The target is a DUF4160 domain-containing protein from Negativicutes.

Target sequence: MLYKLLGYTIYFWSGDAGEPVHVHVCQGRPTENATKIWVGERVILEHNKSKIPDADLLKILRFVSQNKKRIIEQWNKHFGI

Starting nanobody, numbered sequentially rather than by an antibody scheme: DVQLVESGGGLVQAGGSLRVSCAASGRTDTIATMGWFRQAPGKEREFVAAIGIFDGRTYYADSVKGRFTISRDSAKNTVYLQMNSLKPEDTAVYYCAATNVFGDNAVKSLDNYNYWGQGTQVTVSS

Computed backbone of the complex, before any changes:
């Protein structure tokens, strides 16, 4: 778990190795439909299959954008890159 | 997959107004920004306007600022471009486009757009 926001959990996990930096967002337990956001120079919404309401998703996207350097650092540290 | 369908193009006299719209369907949960580009004969496709789907933030090319207004109807996954004070140099095919990019001036670059409509012709007569 990287962050908690609005009752959502923002995270990545060990199975994400080899992919570009990204986070998952879920309410409750992680699922395969958890919302996915790529984190790099740009913040890119891969999908919102978990159907997070637009108002909450906006706040999450803003948070991820504001913290993208930290997220990338945590990813790199976790995967030794 | 996302489909974008433009409508509302046509012929209008200089100084007139026209409204074009773009409806998105399919996997619209991948869209963070929708926008408009245009291409006049013999010219490169250029940015016109964009709107963030979640925050409503608007972006405009300098050449249309103050004359064009982009807006959206979130209930219908539809964006509109209201074009006022039209000039002959606004004559072009107008393309709707969509991107996953959130909250960034990069939305002005056509290279960041994943989905495109077929275009609608706007002709401004002098």
């Amino acid at each position: 778990m990287l962050y908690k926001l609005l009752g959502y959990t923002i995270y990545f996990w060990s199975g994400d190795a080899g992919e570009p930096v990204h986070v998952h967002v879920c309410q409750g337990r992680p699922t395969e439909n958890a919302t996915k956001i790529w984190v790099g120079e740009r913040v890119i919404l891969e999908h919102n299959k978990s159907k997070i309401p637009d108002a909450d998703l906006l706040k999450i996207l803003r948070f991820v954008s504001q913290n993208k350097k930290r997220i990338i650092e945590q990813w790199n540290k976790h995967f030794g890159i | 997959d996302v489909q974008l369908v433009e409508s509302g193009g046509g012929l209008v006299q200089a100084g007139g107004s026209l409204r074009v719209s773009c409806a998105a369907s399919g996997r619209t949960d991948t869209i963070a920004t929708m926008g408009w580009f245009r291409q006049a004969p013999g010219k490169e496709r250029e940015f016109v306007a964009a709107i963030g789907i979640f925050d409503g933030r608007t972006y405009y090319a300098d050449s249309v600022k103050g004359r064009f207004t982009i807006s959206r109807d979130s209930a219908k996954n539809t964006v509109y471009l209201q074009m006022n004070s039209l000039k002959p140099e606004d004559t072009a095919v107008y393309y709707c486009a969509a991107t996953n990019v959130f909250g960034d001036n990069a939305v002005k670059s056509l290279d960041n757009y994943n989905y495109w409509g077929q275009g609608t012709q706007v002709t401004v007569s002098s």

All structures and effects on binding described here come from computer prediction, not from experiments.

What does Phe102Gln do in the binder's CDR3? Phe102 rests against the target's helical Leu58, Leu61 and Arg62, and its backbone hydrogen-bonds to that of target Val43. The change is predicted to impair binding, so the starting design remains the baseline. The variant has no reliable placement, perhaps because a polar amide cannot replace a ring among leucines.

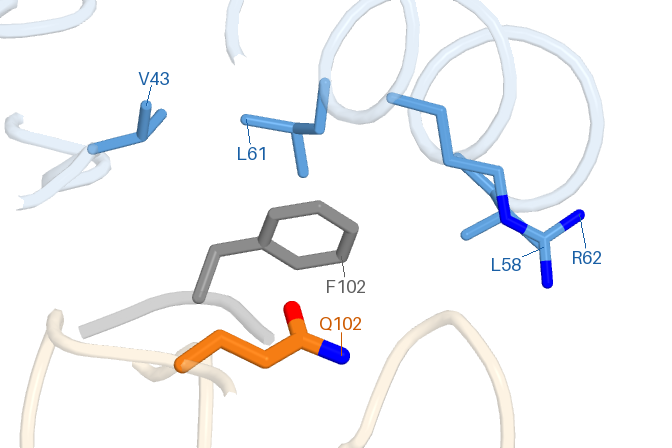
Phe102Gln laid onto the earlier pose near target Val43, Leu58, Leu61 and Arg62, with the old side chain gray, the new one orange and target residues blue. Only one of the repeated predictions is pictured each time, with dashes for its possible hydrogen bonds; only those that persist from model to model count as bonds in the text.

How does Asp55Asn fare in CDR2, where the aspartate touches target Leu58? It is inferior by the score and is dropped. No dependable pose emerges. Since the two side chains are similar in shape, the lost negative charge may be the cause.

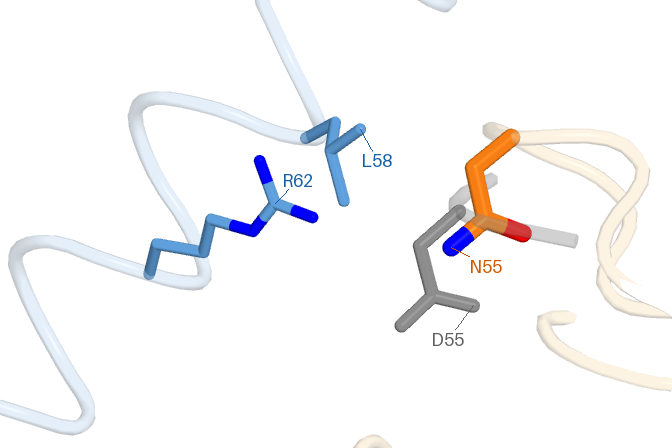
Asp55Asn with target Leu58 and Arg62.

What about Asp55Glu, which lengthens that same neighbor of target Leu58? This variant is predicted to bind more tightly and becomes the baseline. Glu55 still meets Leu58, while binder Asp104 now lies against target Arg42 and forms a salt bridge with it. Keeping the charge with a longer reach may let the loops settle better.

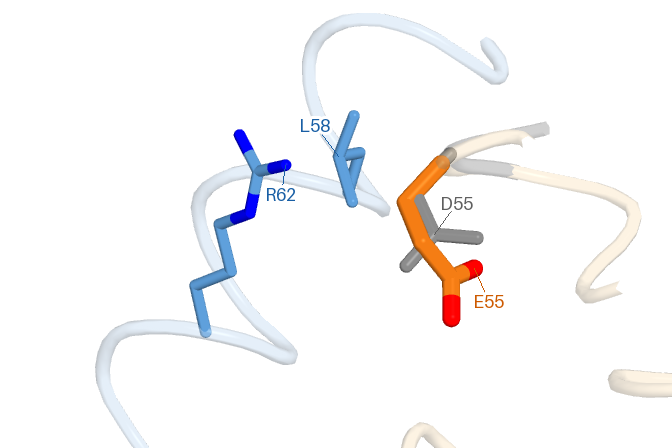
Asp55Glu with target Leu58 and Arg62.

What follows from Val101Ile in CDR3, where the valine only grazes target Arg42, Val43 and Ile44? The change is predicted to improve binding and is carried forward. Ile101 sits against Arg42, its extra carbon probably reaching the nonpolar stretch of the arginine side chain.

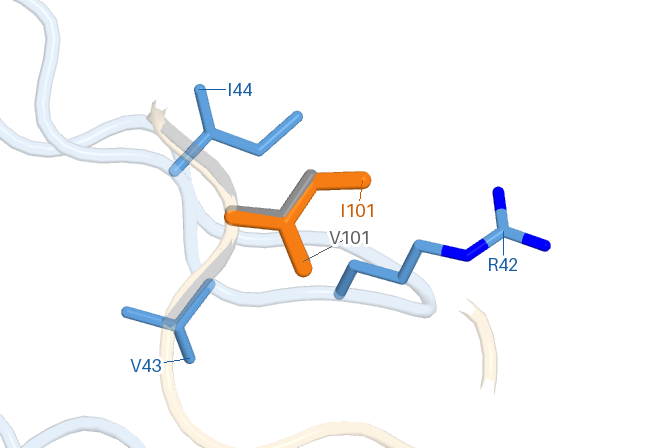
Val101Ile with target Arg42, Val43 and Ile44.

Does Gly52Ser matter, given that this CDR2 glycine makes no lasting contact with the target? The variant is predicted to bind far more weakly, and glycine stays. Ser52 makes no lasting contact either, but the interface shifts. Binder Glu55 gains a salt bridge to target Arg62, and binder Arg27 moves away from the like charge of target Lys49. However, binder Phe54 loses its contact with target Leu45, and the side chain of binder Asn100 loses its hydrogen bond to the Leu45 backbone. The loop may need glycine's small size or flexibility.

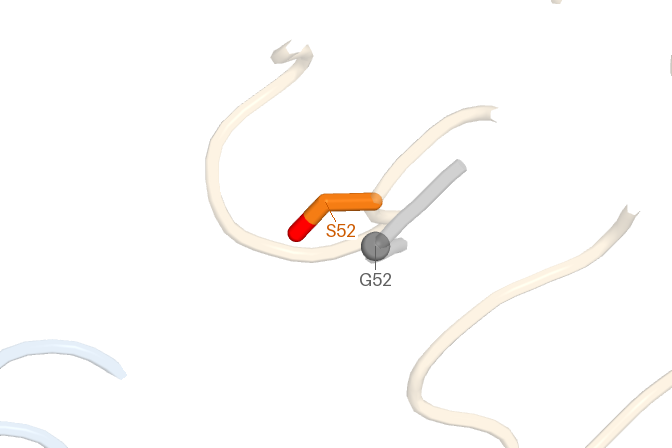
Gly52Ser, with no target residue near enough to draw.

What happens when Thr30Ser, Ala32Val and Leu110Val arrive together? In CDR1, Thr30 leans on target His47, while neither Ala32 nor CDR3's Leu110 holds a steady contact. The trio is superior by the score, and all three enter the baseline. Val32 now covers target Leu45, Ser30 only brushes target residues 45 to 47, and Val110 stays out of contact. Binder Asp29 gains contact with His47, and binder Asn112 hydrogen-bonds to target Arg42. Meanwhile, binder Phe54 leaves Leu45, and binder Asp104 and Ala106 stop pressing against Arg42. The new hydrophobic contact is a plausible contributor, but no single change can take the credit.

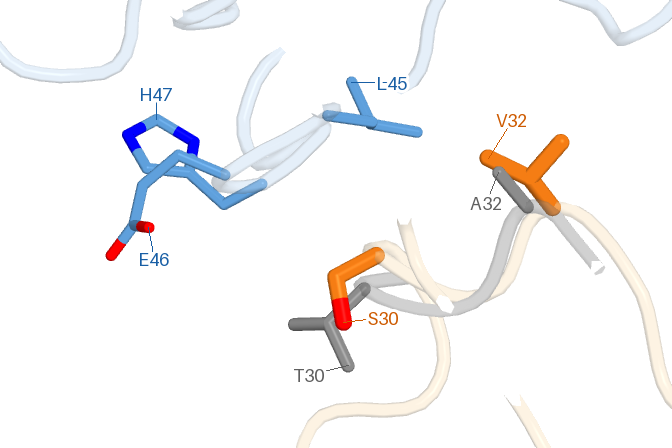
Thr30Ser and Ala32Val with target Leu45, Glu46 and His47.

How does CDR3 respond to Asn100Val? Asn100 touches target Ile44 and hydrogen-bonds to the backbone of target Leu45 through both its own backbone and its side chain. Binding is predicted to be weaker, so asparagine remains. Val100 keeps the Ile44 contact and the bond between backbones, but has no polar group for the other bond, which likely explains the decline. Binder Phe54 also loses touch with target Leu58.

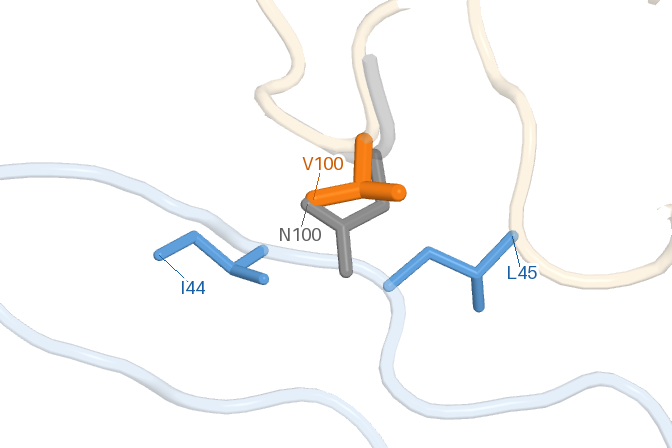
Asn100Val with target Ile44 and Leu45.

What comes of Arg27Tyr in CDR1, where the arginine sits close to another positive charge, target Lys49? The change is predicted to impair binding and is set aside. Tyr27 removes the like-charge pairing and lies against Lys49. Both look favorable, so the contacts do not explain this result.

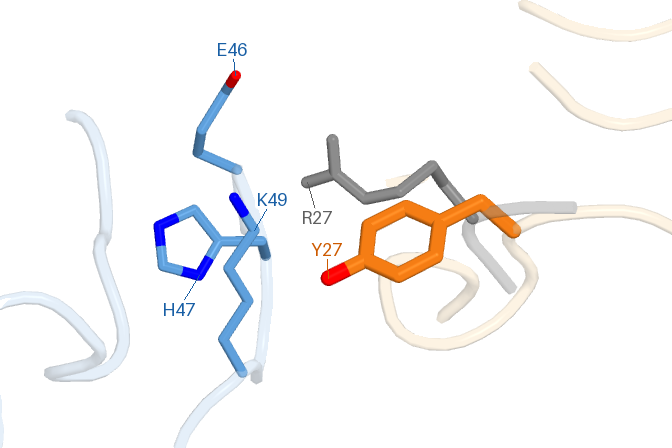
Arg27Tyr with target Glu46, His47 and Lys49.

What is the effect of Phe54Leu in CDR2, whose ring spans Asp54, Leu57, Leu58 and Leu61 on the target's helix? The variant is predicted to bind more tightly and takes over as the baseline. Binder Leu54 keeps the first three contacts but gives up Leu61, and binder Asn112 loses its hydrogen bond to target Arg42. A smaller hydrophobic side chain may fit the helix more comfortably, though the contacts alone do not show why.

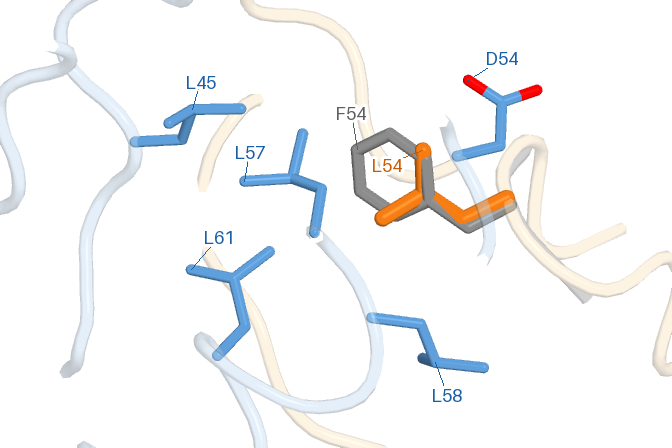
Phe54Leu with target Leu45, Asp54, Leu57, Leu58 and Leu61.

How does Asn100Tyr play out, replacing the residue that hydrogen-bonds twice to the backbone of target Leu45? It is far inferior by the score and is discarded. The bond between backbones survives and binder Ser30 gains contact with Leu45, but the side-chain bond disappears, as it does with valine. Tyrosine's hydroxyl is probably too far out to substitute, and its bulk may add to the cost.

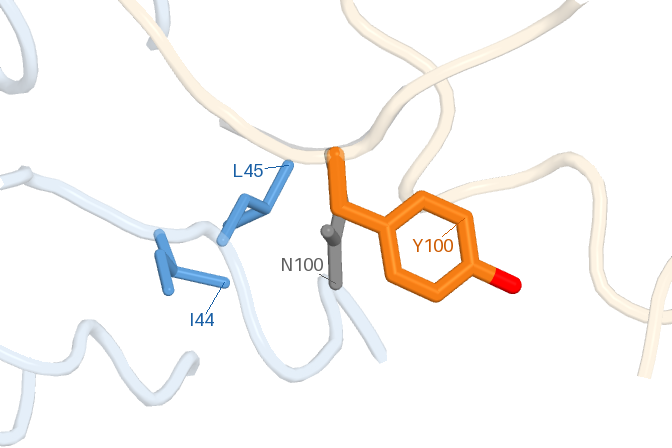
Asn100Tyr with target Ile44 and Leu45.

What does Ile53Val do in CDR2, where the isoleucine just skims target Asp54? Predicted binding is essentially unchanged, and the baseline keeps isoleucine. Val53 makes the same faint contact, suggesting that the missing carbon contributes little.

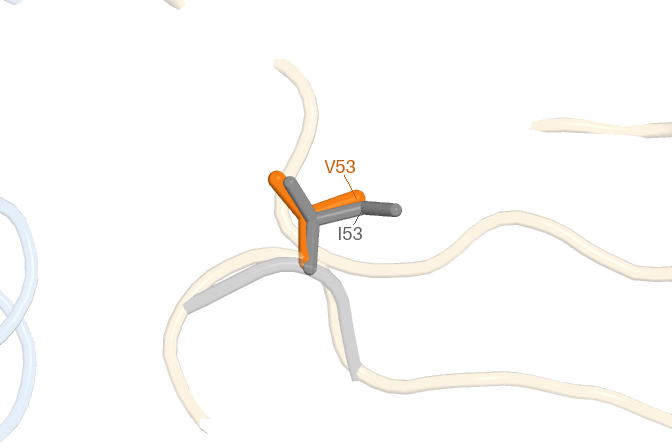
Ile53Val, with no target residue near enough to draw.

And Glu55Phe, which puts a ring where the glutamate meets target Leu58? This variant is predicted to bind more weakly, so Glu55 stays. Phe55 also rests on Leu58, yet a hydrophobic partner for that leucine is apparently not enough. Together with the asparagine result, this suggests a preference for negative charge, possibly because target Arg62 is nearby.

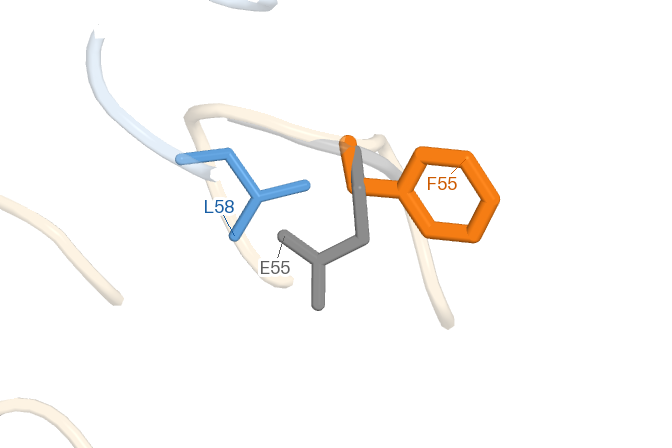
Glu55Phe with target Leu58.

What do Asn100Asp, Phe102Ile and Asp111Thr do together in CDR3? Asn100 makes its hydrogen bonds to target Leu45, and Asp111 lightly touches target Arg42. Phe102 pairs with the backbone of target Val43 and nestles among Val43, Leu58, Leu61, Arg62 and Ser65. The set is predicted to impair binding severely, and none of it is kept. The variant cannot be placed with confidence. Losing both asparagine's hydrogen-bond donor and the ring could be responsible, but this round cannot separate the changes.

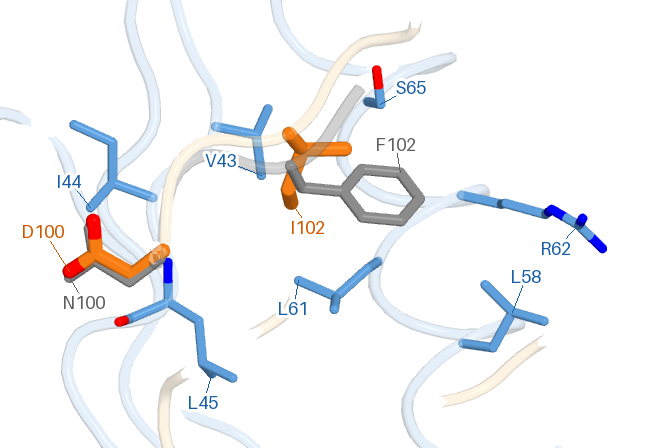
Phe102Ile and Asn100Asp laid onto the earlier pose, with target Val43, Ile44, Leu45, Leu58, Leu61, Arg62 and Ser65.

What results from Asn112Trp, at a CDR3 position that currently has no stable contact with the target? The variant is about level by the score, and the baseline stands. Trp112 lies against target Arg42, but this added contact seems to bring no net benefit.

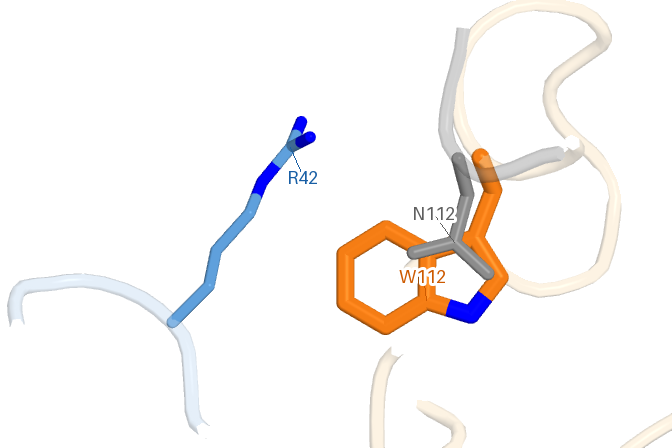
Asn112Trp with target Arg42.

How do Ser30Gly, Arg57Asp and Phe102Leu fare as a group? Binder Ser30 brushes target Leu45, Glu46 and His47, binder Arg57 in CDR2 has no regular partner on the target, and Phe102 bridges target Val43 and the helix. Binding is predicted to be much weaker, and the group is dropped. Gly30 and Asp57 match their predecessors' contacts. Leu102 keeps the backbone bond and touches Val43 and Leu61, but loses Leu58, Arg62 and Ser65, while binder Glu55 also parts from Leu58. Poorer coverage of the helix is a likely cause, although the other two changes may contribute.

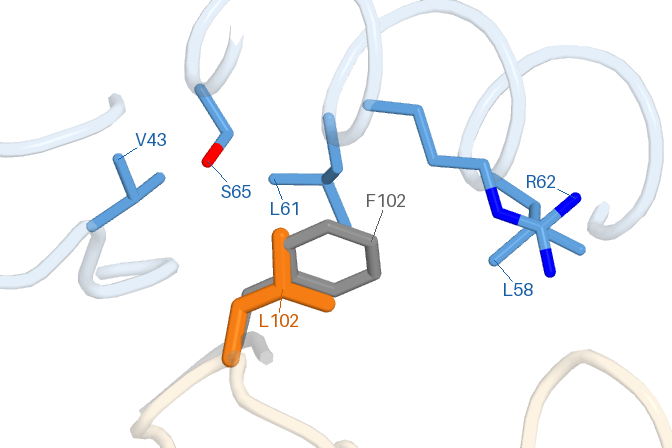
Phe102Leu with target Val43, Leu58, Leu61, Arg62 and Ser65.

What happens with Phe102Glu, which replaces the ring lying among target Val43, Leu58, Leu61, Arg62 and Ser65? The variant is far inferior by the score, and phenylalanine remains. As with glutamine, no trustworthy pose is found. Burying a charge beside leucines probably costs more than any attraction to Arg62 could repay.

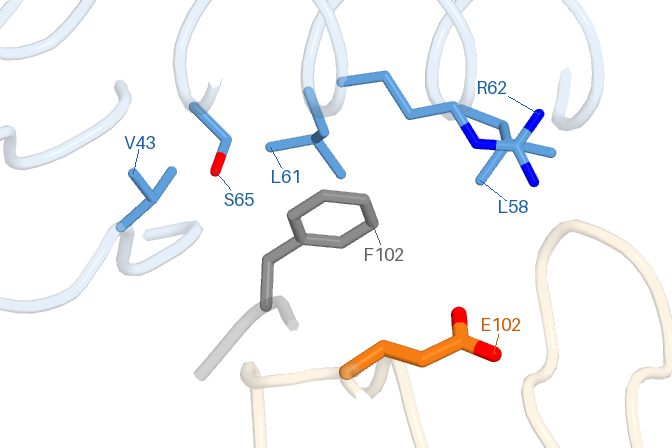
Phe102Glu laid onto the earlier pose, with target Val43, Leu58, Leu61, Arg62 and Ser65.

The best design overall carries Thr30Ser, Ala32Val, Phe54Leu, Asp55Glu, Val101Ile and Leu110Val. It is predicted to bind far more tightly than the start, with a confidently modelled interface that also includes a salt bridge from framework Lys76 to target Asp54.

Final sequence: DVQLVESGGGLVQAGGSLRVSCAASGRTDSIVTMGWFRQAPGKEREFVAAIGILEGRTYYADSVKGRFTISRDSAKNTVYLQMNSLKPEDTAVYYCAATNIFGDNAVKSVDNYNYWGQGTQVTVSS

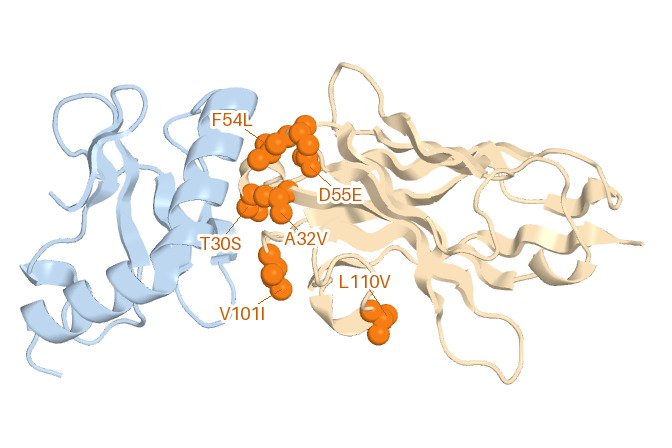
The final complex, with the target pale blue, the binder pale orange and side chains that differ from the start as orange spheres.

The predictions favor a binder that hydrogen-bonds along the target's Val43 to Leu45 strand and covers the leucines of the neighboring helix. Two CDR3 residues are central: Asn100, whose side chain bonds to the Leu45 backbone, and Phe102, whose ring spans strand and helix. Between them, isoleucine at 101 suits target Arg42 and Ile44. In CDR2, the helix favors leucine at binder position 54 and glutamate at 55. In CDR1, Asp29 hydrogen-bonds to the backbone of target Asn48 and Lys49, and Val32 covers Leu45, though neither is tested alone.

The predictions argue against polar or charged replacements for Phe102, side chains at 100 that give up asparagine's hydrogen bond, uncharged residues at 55 and serine in place of Gly52. They also caution against adding an aromatic ring just to gain contact, since tyrosine at 27 is predicted to impair binding and tryptophan at 112 to leave it about the same.